# Fitting a nanobody to a DUF2299 domain-containing protein

This site asks a binder to cover greasy patches while satisfying the charged groups around them. The target, a DUF2299 domain-containing protein from the TACK group, presents leucine, isoleucine and aromatic side chains on helices and strands, interspersed with lysine, arginine and acidic residues. Covering such a surface displaces water, which is costly for any polar group left without a partner.

Target sequence: MNASRMRDNVERWLIHEGLKFEDIKNPENTFQILVKHAGPAGVPVEIFEPKAQQGVLVIGSKVNMKNNQIARYLGFSEDEKAKFEKKVADYCYTIQAINKNTTEDGKRKIGVYVVLDKEGNINQQELFDAMDRVSEMHEKTARFLMKTF

Starting nanobody: DVQLVESGGGLVQAGGSLRLSCAASGFTFRNYIMYWGRQAPGKGREWVSGIDGSGSVTAYASSVKGRFTISRDNAKNTLYLQMNNLKPEDTALYYCVKEKGDSDSFFSTSDPSNYWGQGTQVTVSS

Predicted structure:
């Protein structure tokens, strides 16, 4: 597989800014990069190009639910879980974040994402502006979860 | 296909113990939250206990806390419920439940529903 021009650009920009990153293997994406410690709070930020939508760059962060929040979630009824998921989705909408939630190793994670769709014509400023937005969305979502639980 | 097969139920005297097992297949077991539920005759379903995928976070209904212990063996794809100091009111059909899954693809929709096993009967005599 030829290296993506977008992947090479992202790598170059991360190196230029002195950020450490690693490649993550994911067959759904042409590439996926993890920056483990973005911003002062050190939140993890993932950067990927989906195979289904080449030319699109997705930047996001997964907010970990704390163990006490997971313990309460475990006791929710099906209706309470549905209401919780709707509350999260509605909150993400108000902060202009795309919401996609996952369970990894049995732990619920709240994902917040932005999408850059410029047919591969994304510059360094746009990437780092998106990373900054994602870091802010991560912190806002973590605070929202603390209020909700 | 997802399959959950409960076993270990039976008739036991009050104060006794039973260990329920749930053999899971058809999914990556360690990735999913698992539950035990129960249904007593003539009553609705009751949540009993839950466990995260790692096995490190657990939760219990107040009626069973301190008497029941949920656990999992991710190498054997098996969920357990150790039931001690059993009471007649614990008599029920006990279900293993897999929580709904999420899509691996960013643009795909999530799996919308939980999966329930057929259950194993626990009967506690006085």

All structures and outcomes here come from computational prediction and assessment of the interface, not from measurement. Residues are numbered sequentially along each chain, rather than by an antibody scheme.

In the starting model, the binder's I33, Y35, W47 and A59 gather around the target's helical L74. The binder's D52 pairs with target K107, while its third binding loop, CDR3, lies against the target's strands. Each trial is compared with the baseline, the best design so far.

## 1. G53P+S103I

Together, these changes in CDR2 and CDR3 are predicted to diminish binding sharply. Binder G53 only grazes target G106, whereas proline packs against it. Binder S103 brushes target K100, and isoleucine finds no lasting partner. The binder also loses the D52 salt bridge to target K107 and the S105 hydrogen bond to the backbone of target K100. Proline's rigidity could be responsible, but the two changes cannot be separated.

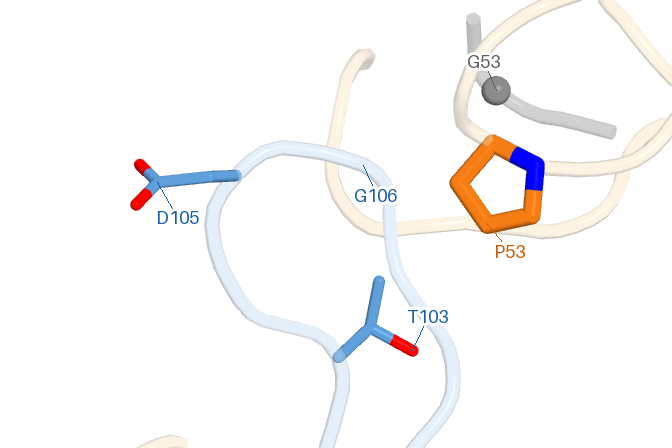
G53P beside target T103, D105 and G106, with the old side chain gray, the new one orange and target residues blue. The close-ups each come from a single predicted structure, whose polar contacts are dashed; only those that persist from model to model count as bonds in the text.

## 2. G53H

With G53H alone, predicted binding is much weaker. Where glycine hardly touches the target, histidine packs against T103, G106 and R108 and hydrogen-bonds to T103. However, the binder's D52 and D102 lose their salt bridges to target K107 and R108, respectively. The ring probably makes its contacts at the expense of more valuable neighboring ones.

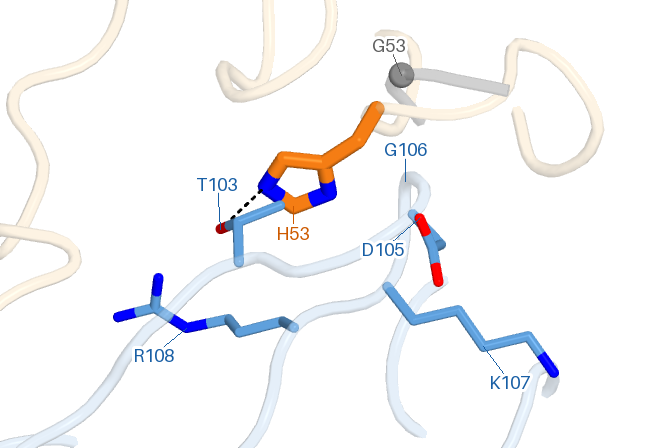
G53H with target T103, G106, K107 and R108.

## 3. S56T

S56T leaves predicted affinity essentially unchanged, so the baseline stays. Serine and threonine at this CDR2 position both barely reach target K107. The added methyl group apparently finds nothing useful to do.

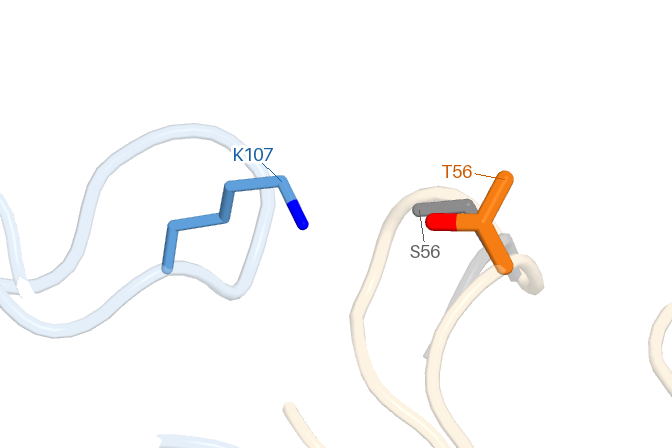
S56T near target K107.

## 4. G53D

G53D comes out far behind in the prediction. The glycine sits by target G106, but the aspartate variant has no reliable placement from which to read contacts. An acid might seem suited to nearby target K107, yet tight space or a need for glycine's backbone flexibility may matter more.

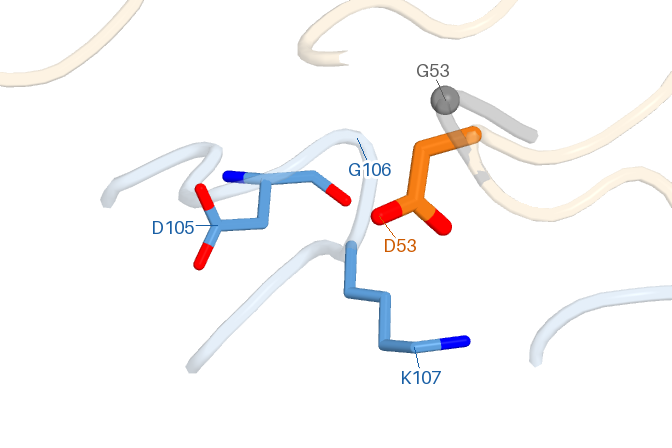
G53D with target D105, G106 and K107.

## 5. I51W

Predicted affinity decreases steeply with I51W. This CDR2 isoleucine only skims target L74, and the tryptophan variant cannot be positioned with confidence. Position 51 typically points into a nanobody's own core, so the large ring may distort the loop.

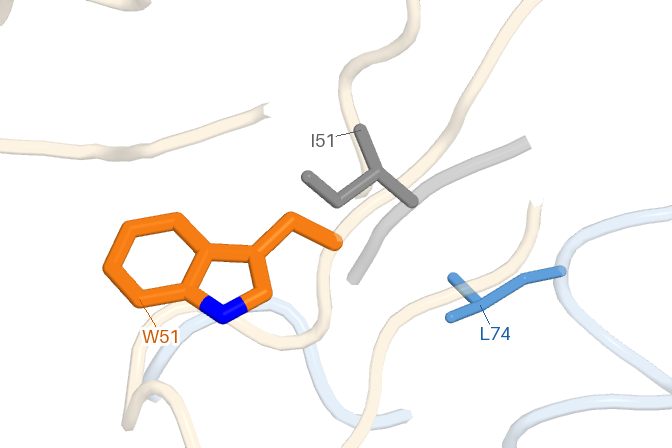
I51W near target L74.

## 6. A59M

A59M is expected to reduce affinity. In CDR2, alanine packs on target L74, whereas methionine rests on target A71 and binder V57 picks up contact with L74. The longer side chain seems to rearrange a snug fit, although the contacts do not fully explain the loss.

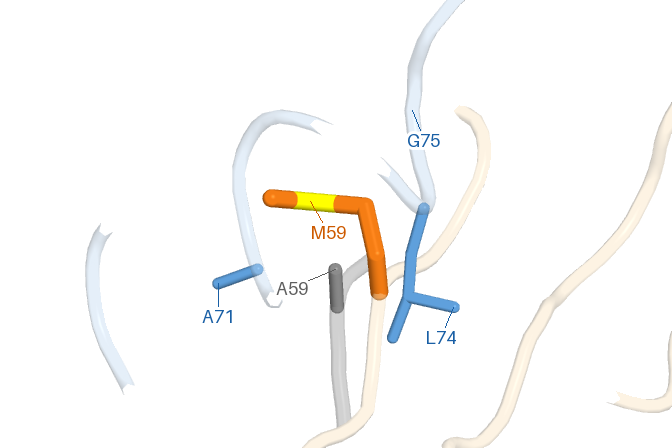
A59M with target A71, L74 and G75.

## 7. D52K

Reversing this CDR2 charge with D52K is predicted to diminish binding greatly. Aspartate forms a salt bridge with target K107, while the lysine variant yields no trustworthy complex. The likely cause is that an attraction becomes a repulsion between two positive side chains.

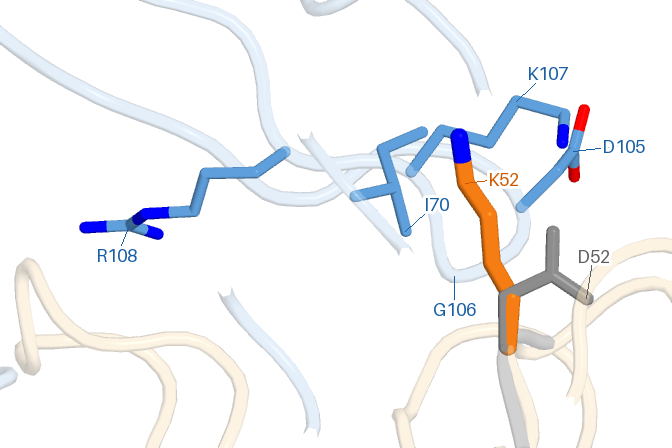
D52K laid onto the earlier design's pose, with target I70, K107 and R108.

## 8. G53R

Predicted binding is far weaker with G53R. Glycine's light touch on target G106 gives way to a complex too uncertain to interpret. Since cyclic, aromatic, acidic and basic replacements all accompany large losses, the position probably needs glycine's smallness or flexibility.

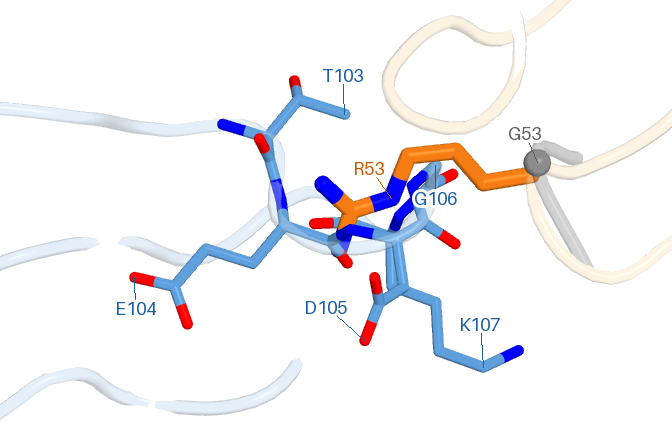
G53R laid onto the earlier design's pose, with target T103, D105, G106 and K107.

## 9. G50S

G50S comes out about level in the prediction and is not kept. At the start of CDR2, glycine scarcely meets target L74, while serine packs on it and hydrogen-bonds to its backbone. Other contacts appear too, but binder Y35 loses its packing on L74 and its hydrogen bond to target K81. Gains and losses seem to cancel.

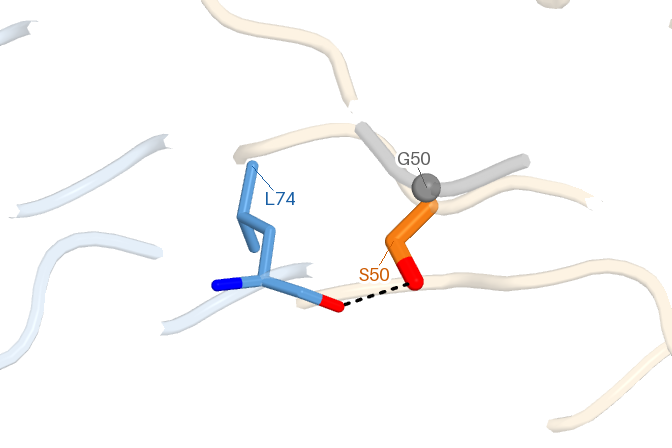
G50S beside target L74.

## 10. R30S

R30S makes no appreciable difference to predicted binding, and the baseline stands. The CDR1 arginine only brushes target D105 and G106, and serine only brushes G106. Despite the nearby acid, arginine has no salt bridge to lose.

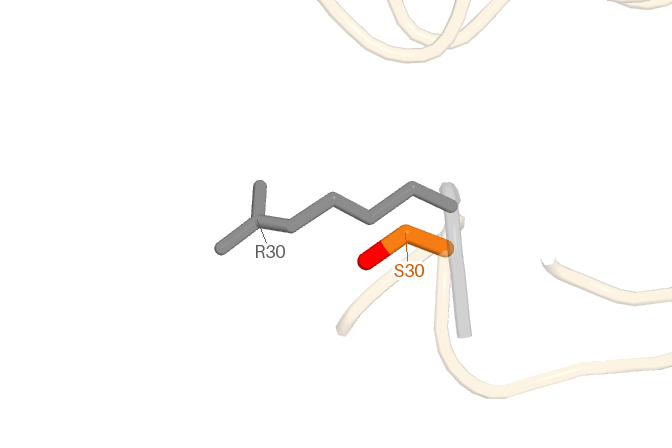
R30S, with no target residue close enough to be drawn.

## 11. S56E

S56E is predicted to boost binding and becomes the baseline. Serine barely reaches target K107, but glutamate forms a salt bridge with it and hydrogen-bonds to target N67. Elsewhere, binder K100 gains a salt bridge to target E78, while binder E99 loses its hydrogen bond to target Y73. Glutamate's reach and charge, both missing from serine and threonine, plausibly explain the gain.

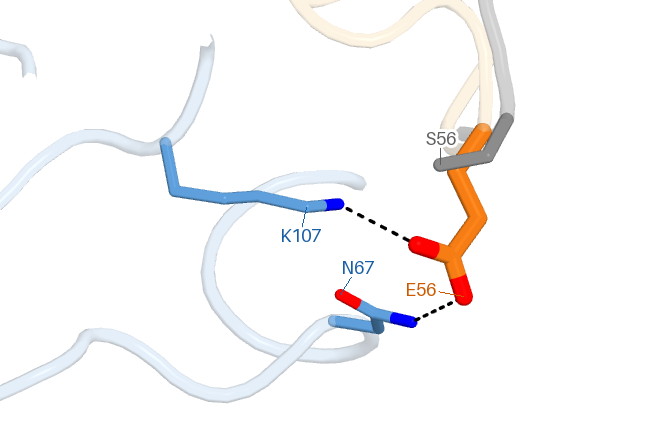
S56E with target N67 and K107.

## 12. N31L

On the new baseline, N31L comes out behind in the prediction. The CDR1 asparagine lightly touches target T103, D105 and G106. Leucine packs on D105 and makes a backbone hydrogen bond with G106. Although some helix contacts are gained, binder S54 loses a hydrogen bond to target K107, and binder K100 loses its bridge to target E78. A greasy side chain may be a poor neighbor for this acidic loop.

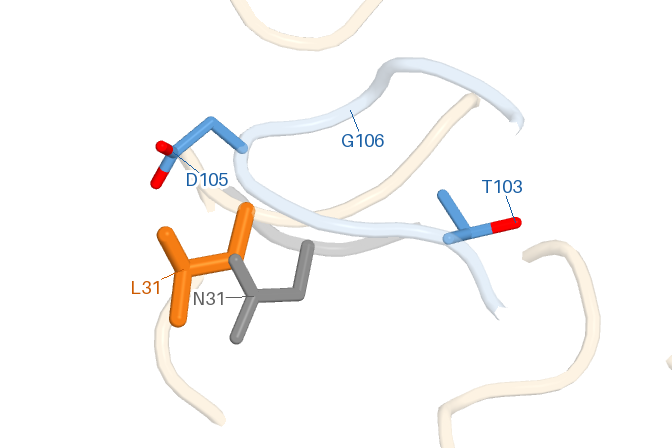
N31L with target T103, D105 and G106.

## 13. D102Y

Predicted affinity increases with D102Y, which joins S56E in the baseline. The CDR3 aspartate packs on target N101 and T102 and forms a salt bridge with R108. Tyrosine gives up that bridge but keeps the packing, extends it to target E85, R108 and I110, and hydrogen-bonds to E85. A broad ring with a polar tip appears to suit this spot between strand and helix, even though binder Y35 loses its hold on target L74 and K81.

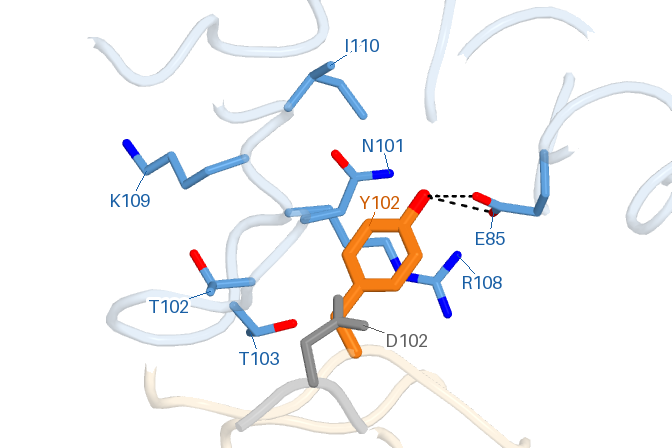
D102Y with target E85, N101, T102, R108 and I110.

## 14. I51V+Y102N

This pair is expected to reduce affinity. Binder position 51 only skims target L74 with either side chain. At binder position 102, asparagine still packs on target N101 and T102 but loses E85, R108 and I110. Binder Y35 regains its helix contacts, evidently without compensating. Removing the tyrosine is the likelier cause, though valine's share is not isolated.

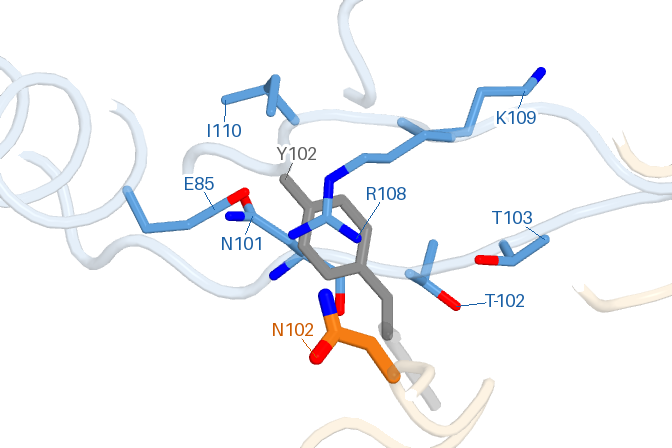
Y102N with target E85, N101, T102, R108 and I110.

## 15. Y35H+T109S

Predicted binding is stronger with Y35H+T109S, and both changes enter the baseline. In CDR1, Y35 by now only grazes target E78, whereas histidine packs on target L74. Binder position 109, in CDR3, has no lasting target contact before or after. Binder E99 recovers its hydrogen bond to target Y73, and binder Y102 adds a backbone hydrogen bond to target T103. The smaller ring may fit the helix better, but serine could also help by adjusting CDR3.

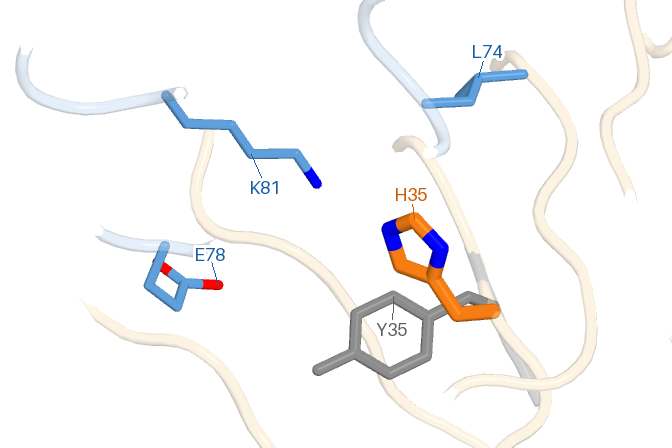
Y35H with target L74, E78 and K81.

## 16. E99Y

E99Y is predicted to diminish binding severely. This CDR3 glutamate hydrogen-bonds to target Y73 and forms salt bridges with target K81 and R108. With tyrosine, the prediction settles on no dependable arrangement. A bulky neutral ring presumably cannot replace an acid between these positive groups.

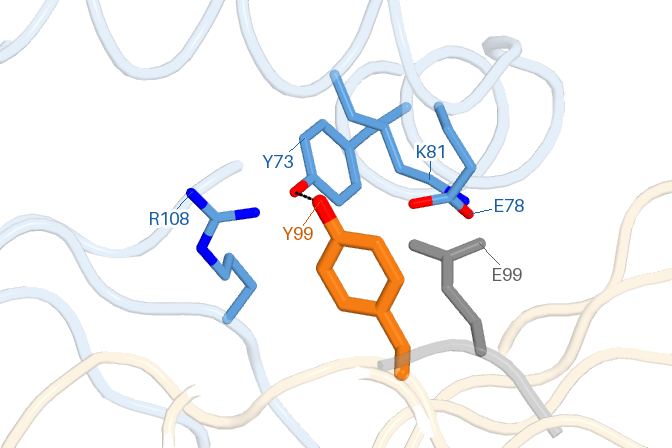
E99Y with target Y73, E78, K81 and R108.

## 17. Y102H

Predicted affinity decreases with Y102H. Like tyrosine, histidine packs on target N101, T102 and R108, and it adds a hydrogen bond to R108. However, it loses contact with target E85 and the backbone hydrogen bond to target T103. A ring alone seems insufficient: of the residues tried here, only tyrosine engages E85.

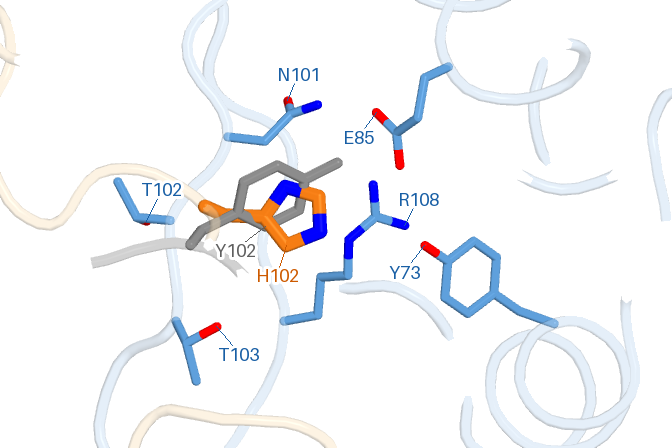
Y102H with target E85, N101, T102, T103 and R108.

## The resulting design

The best design is that of trial 15, carrying Y35H+S56E+D102Y+T109S. Its predicted binding is much stronger than the starting nanobody's, and its interface is modelled with confidence.

Final sequence: DVQLVESGGGLVQAGGSLRLSCAASGFTFRNYIMHWGRQAPGKGREWVSGIDGSGEVTAYASSVKGRFTISRDNAKNTLYLQMNNLKPEDTALYYCVKEKGYSDSFFSSSDPSNYWGQGTQVTVSS

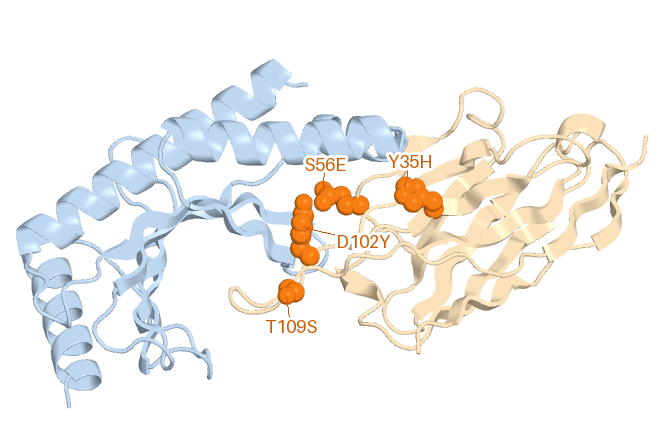
The whole final complex, with the target pale blue, the binder pale orange and side chains that differ from the start as orange spheres.

## What this target wants

The predictions favor acids facing the target's positive charges: binder D52 and E56 at K107, and binder E99 at K81 and R108. At binder position 102 they favor tyrosine, which packs along the strands and reaches target E85 with a hydrogen bond.

Around target L74, the modelled interface rests on binder I33, H35, W47 and a small A59, although histidine's benefit is seen only together with T109S. Binder V57 covers target I70 and A71, while binder F106 and F107 pack on target F48, Y113 and P50. These three binder residues go unchanged throughout, so their importance is inferred from contacts alone.

The predictions favor keeping glycine at binder position 53, where the backbone hydrogen-bonds to target G106. They disfavor added bulk at binder positions 51 and 59, leucine at 31, a positive charge at 52, tyrosine at 99 and shorter replacements for Y102. New contacts tend to pay off when they suit the local chemistry and leave the pairing with target K107 intact.